# Shaping a minibinder against ribonuclease VapC

VapC is a bacterial ribonuclease, the toxin of a toxin–antitoxin pair. The site addressed here is mostly helical and mixes nonpolar side chains with acidic ones.

Target sequence: MQYLLDTNICIYLFKGKYNIDKKIEKVGLQNCAISEITYAELIYGAEKSEHPKKNLTVIENFTNQIVILPIFNAIQIFAKEKVKLRTKGKIISDFDLLIGATAIANNMIMVTRNISEFKRMDNIKIENWIEQNQ

Starting binder, 67 residues: DPKSDDPEPGETEEERKAKNSAIAQIFFDYRRRKYKKDPSAENRRNFAIAQRLFAFMRDALLYHLAN

Computed backbone of the complex, before any changes:
């Protein structure tokens, strides 16, 4: 497994935005994973959406085909990074920190649009799959 | 809308804590279901992590609402 997809990348996939589906097809879905935190965030967003039942079905179909990584192995990295960033006065949300720590713990590339937030973490590899204007 | 993915301006601390508590509860419920279906040592450990995260987020919200 090579790529950990953040929550927004998954949402773009479901909405058919930014050719995320083509990127996943190219790298292979078997090389992609999500965190359990991302799974919970997707469920939360679906439950608050205009079409909760429809969107929950989309999420379950997707998550049945992708690896969902536990956060247990990321806890020590999360704690270490949280203390370090707090000491430097740099704030990152606990959920994003857990997701980024999961990528580091599993030696994966964090796939996100929010490079500036995640690059605050040490030893994180990041890719932005959102095409930018040329 | 991709441009609406920016951080929501004006999200209150209460709204953020409520959101965090709700997401942690969903994670807790997911791990509870997995553990009930397969009470392995690994699933017990992962369920315990989900319990602690949910308790932490819920307590942070309750403390904020009381103060």
């Amino acid at each position: 497994m090579q790529y950990l997809l953040d929550t927004n990348i998954c949402i773009y996939l479901f909405k058919g935005k930014y050719n995320i589906d083509k990127k996943i097809e190219k790298v292979g879905l078997q090389n992609c994973a999500i965190s359990e935190i991302t799974y919970a965030e997707l469920i939360y967003g679906a439950e608050k959406s205009e079409h909760p039942k429809k969107n929950l079905t989309v999420i379950e179909n997707f998550t049945n085909q992708i690896v969902i990584l536990p956060i247990f192995n990321a806890i020590q990295i999360f704690a270490k990074e949280k203390v370090k960033l707090r000491t430097k006065g740099k704030i990152i949300s606990d959920f994003d920190l857990l997701i980024g720590a999961t990528a580091i713990a599993n030696n994966m590339i964090m796939v996100t649009r929010n490079i500036s937030e995640f690059k605050r973490m040490d030893n994180i590899k990041i890719e932005n799959w959102i095409e930018q204007n040329q | 809308d991709p441009k609406s993915d920016d951080p929501e301006p004006g999200e209150t601390e209460e709204e953020r804590k409520a959101k965090n508590s709700a997401i942690a509860q969903i994670f807790f419920d997911y791990r509870r279901r997995k553990y009930k279906k397969d009470p392995s040592a690994e699933n017990r450990r992962n369920f315990a992590i989900a319990q602690r995260l949910f308790a932490f987020m819920r307590d942070a919200l309750l403390y904020h609402l009381a103060n």

The binder's first helix lies against target E36, A40, Y44 and their neighbors, its second helix meets target F72 and F95, and an N-terminal loop precedes both. Every structure and binding outcome here comes from computation, not experiment. Each candidate is built from and compared with the working design, the best so far.

## The first helix and the N-terminal loop

I23P replaces a first-helix isoleucine nestled among target A40, E41, Y44 and F95. This binder is predicted to bind far less avidly than the starting design. No reliable pose emerges, probably because proline disrupts the helix and gives up isoleucine's packing.

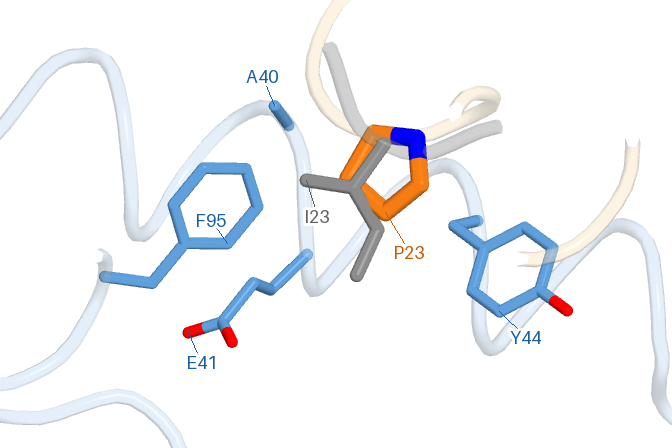
I23P, with the old side chain gray, the new one orange, and target A40, E41, Y44 and F95 blue. Dashes in these pictures mark polar contacts in a single prediction; only those that persist from model to model count as bonds in the text.

P2I changes a loop proline whose backbone hydrogen-bonds to target R113. It shifts predicted binding favorably and joins the working design. I2 settles among target I11, F14, G45, A46, N55 and I59, while binder K3 gains a backbone hydrogen bond to target G45. Filling this largely nonpolar pocket likely anchors the loop.

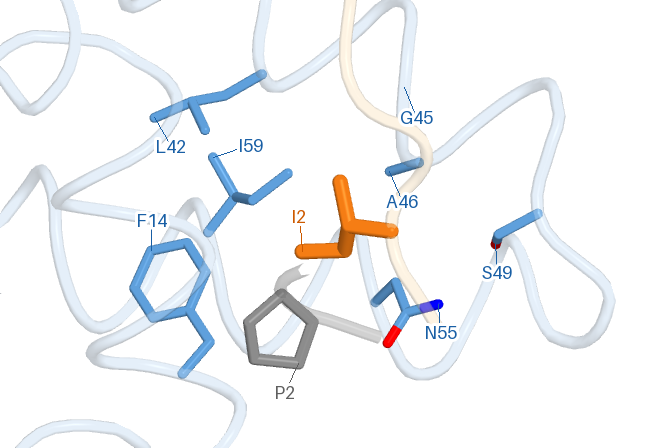
P2I near target F14, A46, N55 and I59, with the old binder overlaid on the new pose.

D1L, I23L and I26W alter the binder's contact with target K15 and both isoleucines resting on target A40 and Y44. The computed result is a large decrease in binding. The binder cannot be placed with confidence; tryptophan may crowd the interface, but the three effects are inseparable.

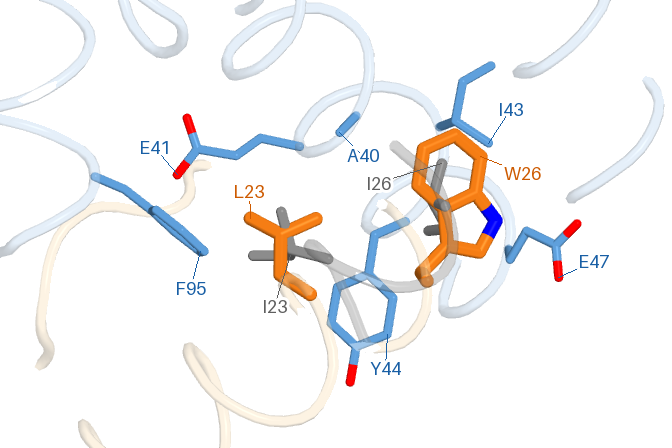
I23L and I26W beside target A40, I43, Y44 and F95.

D1S, I26E and R33I replace residues that respectively touch target K15, cover target A40, I43 and Y44, and graze target Y39. With these in place, the binder is predicted to fall far short of the working design. No dependable pose results. Placing glutamate against a nonpolar patch is one plausible cause.

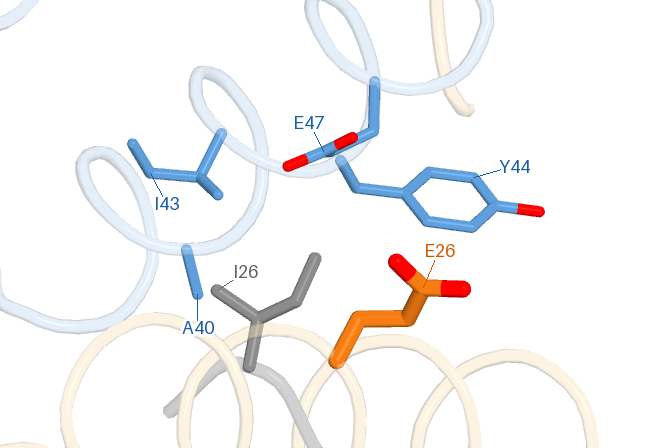
I26E beside target A40, I43, Y44 and E47.

S4H enlarges a loop serine that hydrogen-bonds to target N8. The candidate is expected to bind about as avidly as the working design, which keeps serine. Histidine preserves the bond and reaches target I11, but binder D1 leaves target K15, perhaps offsetting the gain.

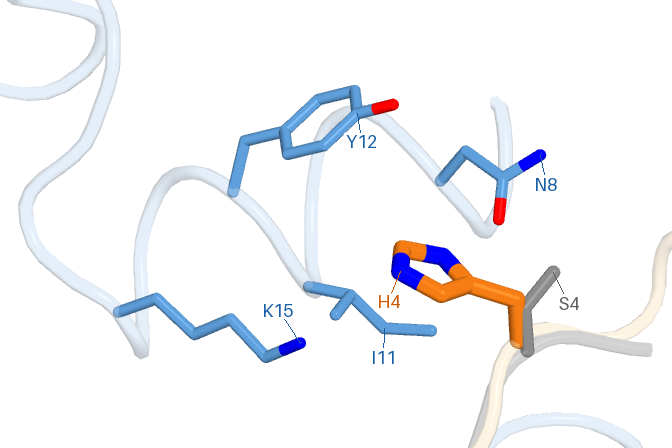
S4H among target N8, I11, Y12 and K15.

I2T, D6S and M57V alter the pocket isoleucine, a hydrogen-bond partner of target N8, and a second-helix contact with target D94 and F95. Together they shift predicted binding unfavorably. The binder moves, T2 leaves the pocket, and V57 makes no lasting contact. New salt bridges from binder K3 to target D6 and D96 apparently cannot compensate.

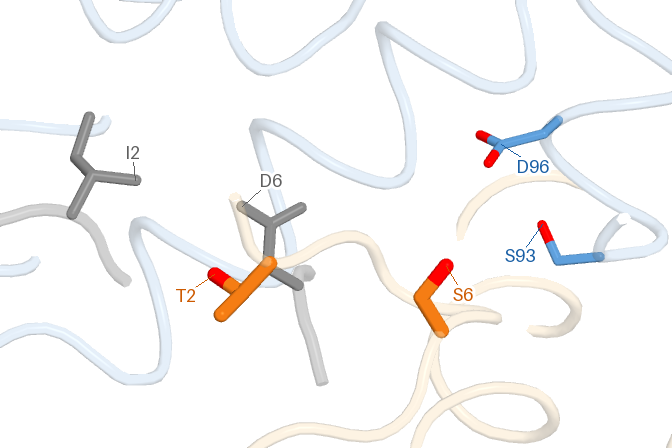
I2T and D6S with target S93 and D96, the old binder overlaid on the new pose.

D5T replaces a loop aspartate lying against target E41, which is also negative. Computed binding increases, and the change is carried forward. T5 hydrogen-bonds to target E41 and touches target Y44, so relieved repulsion and added contact probably both help.

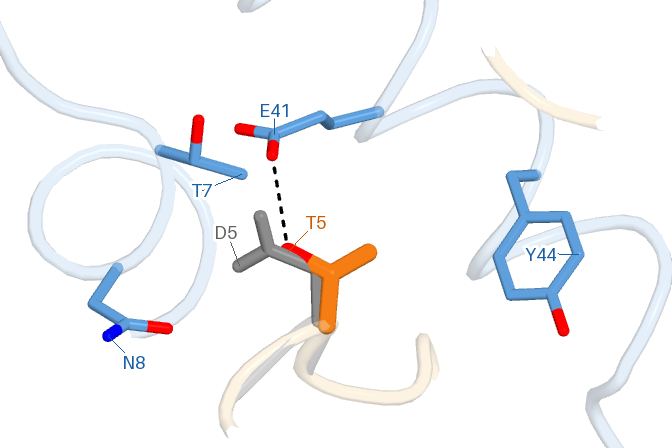
D5T near target T7, N8, E41 and Y44.

## Around target Y44 and Y39

I26K puts a charge where the first helix covers target A40, I43 and Y44. This binder is predicted to underperform the working design by a wide margin. In a shifted pose, K26 meets target Y44 and E47, while binder K19 and A22 lose that tyrosine. Lysine seems a poor match for the nonpolar patch.

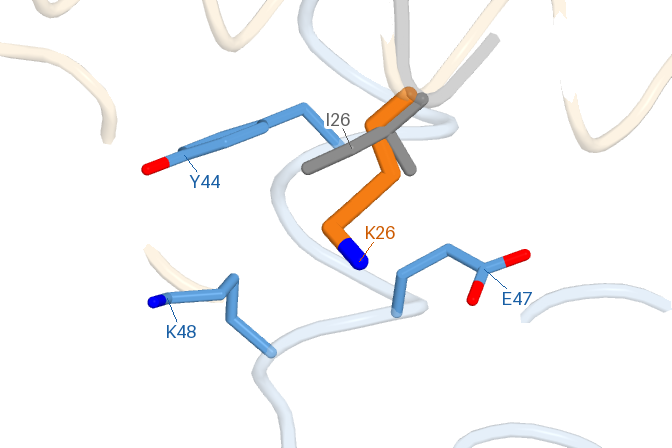
I26K near target Y44, E47 and K48, with the old binder overlaid on the new pose.

I2W, I26L and R31T change the pocket residue, the isoleucine over target A40, and the arginine paired with target E36. The candidate is expected to bind far less avidly. W2 still occupies the pocket, but the pose shifts, the salt bridge disappears, and binder K3 loses its backbone bond. Tryptophan's bulk may displace the loop, though any of the changes could contribute.

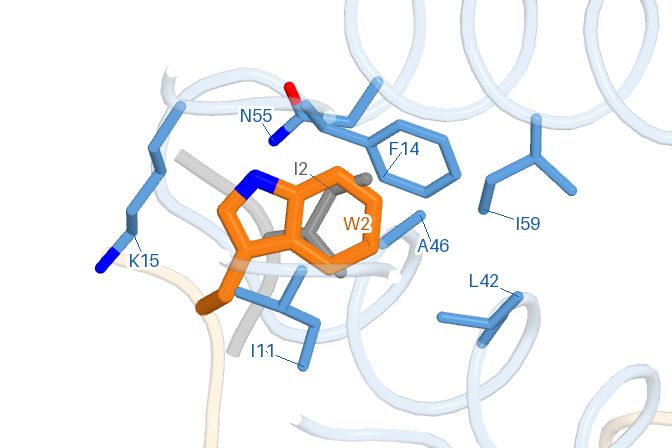
I2W among target I11, F14, N55 and I59.

K19R swaps a first-helix lysine lying on target Y44 for another positive residue. It moves predicted binding in an unfavorable direction. R19 keeps the tyrosine contact but binder T5 loses it, suggesting that the broader arginine disturbs nearby packing.

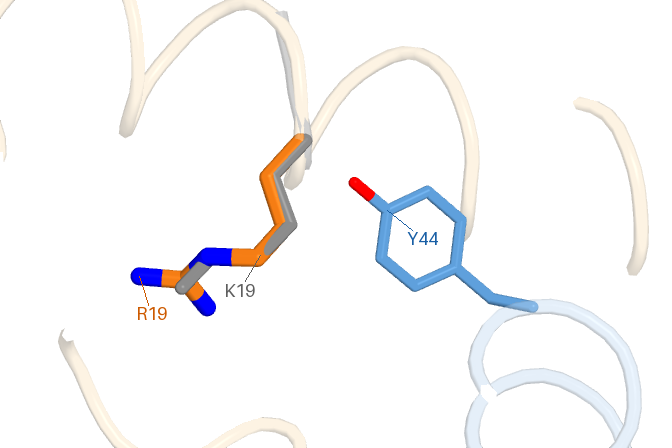
K19R beside target Y44.

R33A shortens a first-helix arginine that only brushes target Y39. Computed binding is essentially unchanged, and the working design stays. A33 has no persistent target contact, consistent with a peripheral position.

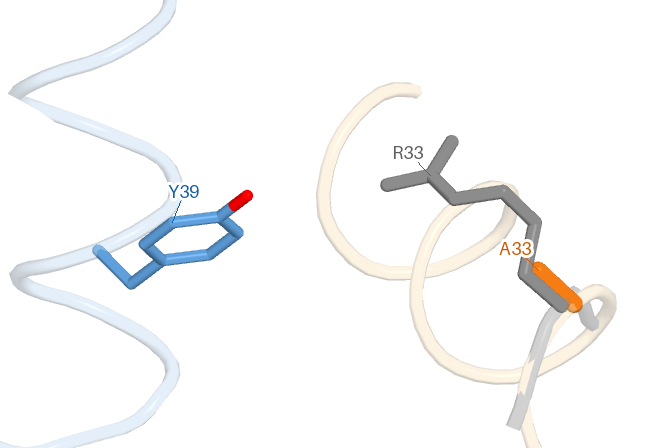
R33A near target Y39.

I26M, R31M and F56L alter the packing on target A40, I43 and Y44, the salt bridge to target E36, and a glancing contact with target D94. The modelled binder underperforms the working design. It shifts, M31 meets target Y39, and M26 leaves target A40 and I43. Lost packing and lost charge pairing may both matter.

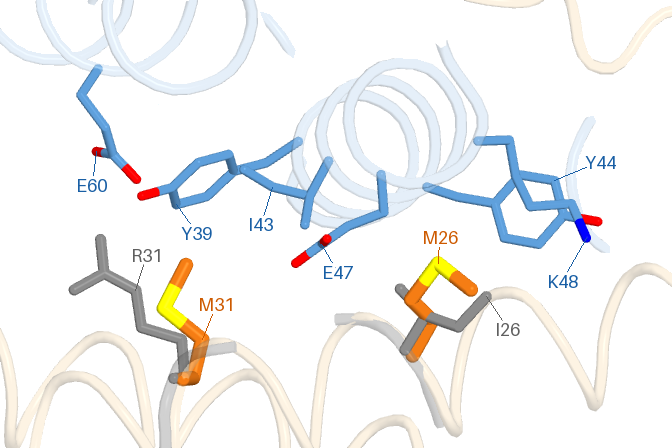
I26M and R31M near target Y39, I43, Y44 and E47, with the old binder overlaid on the new pose.

R33V places a branched side chain where arginine skims target Y39. This binder is expected to bind about as avidly as the working design and is not kept. Like alanine, valine finds no stable contact, so this position appears to contribute little.

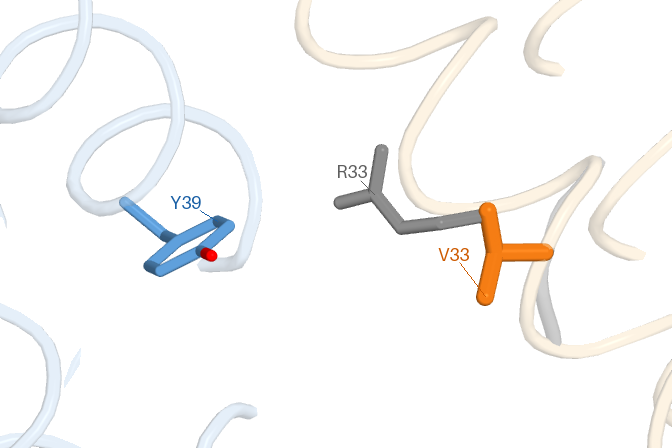
R33V near target Y39.

## The loop and the helical face toward target E36

T5V, S21V and F27L change the loop threonine bonded to target E41, a serine without lasting contact, and a phenylalanine against target E36, I37 and I71. They shift predicted binding favorably, and all enter the working design. V5 still touches target E41 and Y44, V21 stays off the interface, and L27 keeps only target E36, while binder L53 gains contact with target F95. These contacts do not clearly explain the gain, and no single change can be credited.

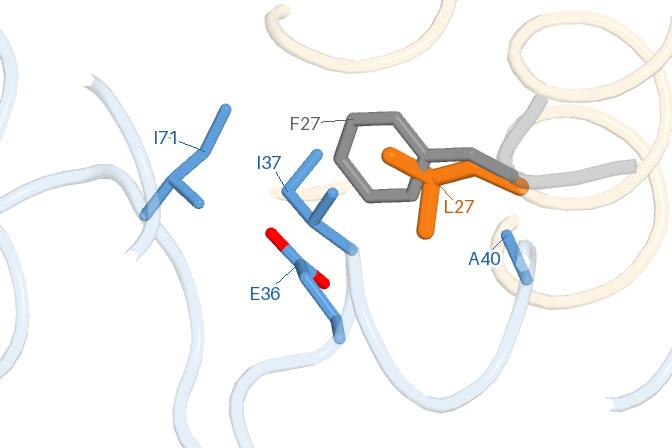
F27L beside target E36, I37, A40 and I71.

I23W, Y30W and N46D replace the isoleucine between target A40 and F95, a tyrosine on target Y39, and an asparagine grazing target P70 and F72. Computed binding drops sharply. W23 lacks the contact with target A40, and binder N20 and V5 lose target F95 and Y44, respectively. Crowding at position 23 is plausible but not isolated.

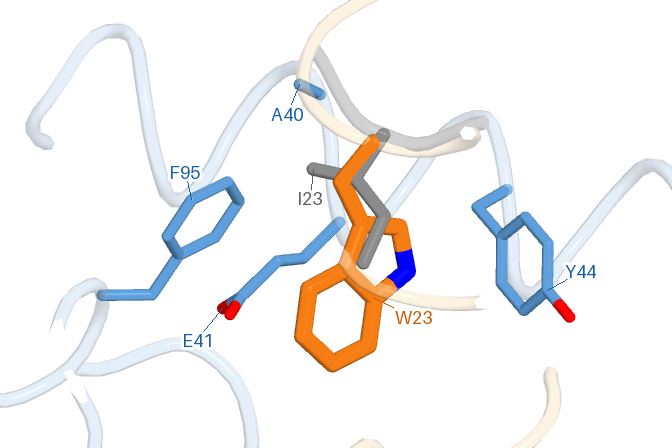
I23W among target A40, E41, Y44 and F95.

K3L replaces a loop lysine that lies along target G45, K48 and S49 and bonds to the G45 backbone. With leucine there, the binder is predicted to trail the working design. L3 enters the pocket, while binder I2 loses target I11, F14 and G45. The adjacent nonpolar residues seem to compete for one site.

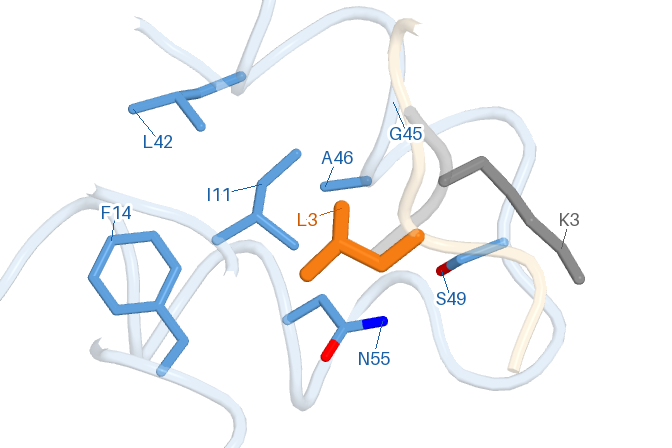
K3L near target I11, G45, A46 and N55.

L27K introduces a positive charge where leucine touches target E36. The candidate is expected to bind far less avidly. K27 forms a salt bridge with that glutamate and reaches target I37 and I71, so contacts alone do not explain the loss. Stripping water from lysine may cost more than the pairing returns.

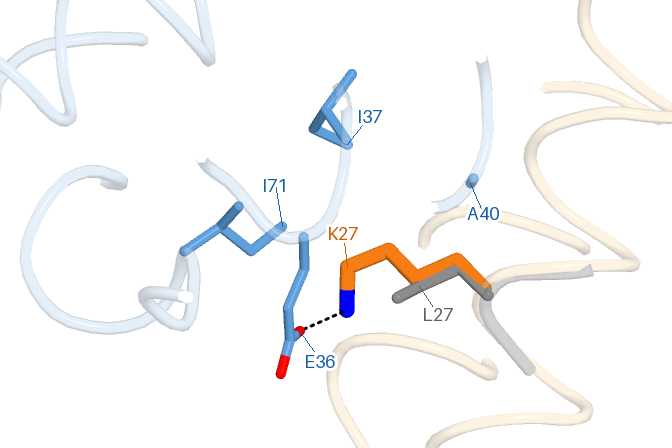
L27K beside target E36, I37, A40 and I71.

I26A, R31L and I49S alter the packing on target A40, I43 and Y44, the salt bridge to target E36, and a second-helix contact with target I71, F72 and I75. They leave predicted binding about where it was and are not adopted. In a shifted pose, A26 touches target Y44, L31 meets target Y39, S49 hydrogen-bonds to target E36, and binder K17 pairs with target D94. These interactions may balance the losses.

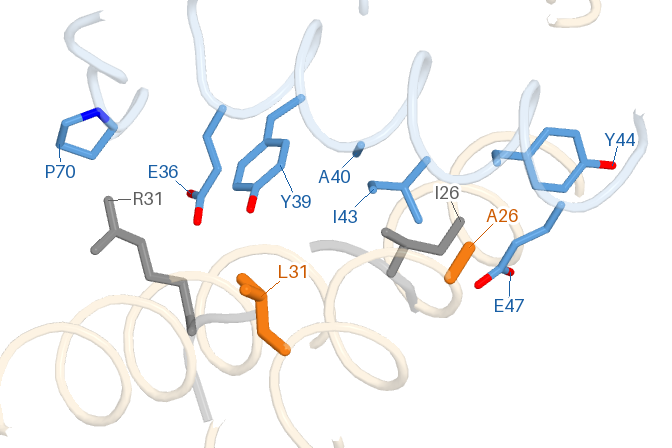
I26A and R31L near target E36, Y39 and Y44, with the old binder overlaid on the new pose.

## What the target favors

The best design overall carries P2I, D5V, S21V and F27L. Its modelled interface is confident, and it is predicted to bind far better than the start.

Final binder: DIKSVDPEPGETEEERKAKNVAIAQILFDYRRRKYKKDPSAENRRNFAIAQRLFAFMRDALLYHLAN

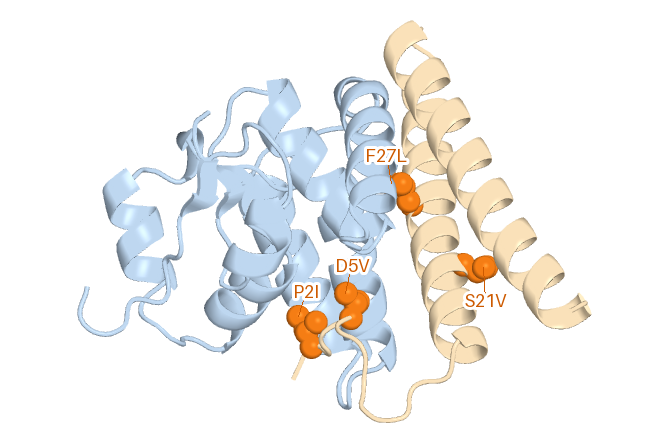
The final complex, with the target pale blue, the binder pale orange, and side chains that differ from the start as orange spheres.

In the binder's loop, the predictions favor isoleucine at position 2 for the pocket lined by target I11, F14 and I59, with lysine rather than a competing leucine at 3. Position 5, beside target E41, suits a small uncharged residue such as threonine or valine.

On the first helix, they favor K19, I23 and I26 around target Y44, leucine at 27, and R31 paired with target E36, while position 33 is tolerant. The second helix supplies nonpolar packing through I49, L53 and M57, though changing 26, 31 and 49 together can give a comparable alternative pose.

The predictions argue against proline at 23, arginine at 19, and lysine at 26 or 27, even where a salt bridge forms. Tryptophan at the packed positions also looks unfavorable, although it appears only alongside other changes.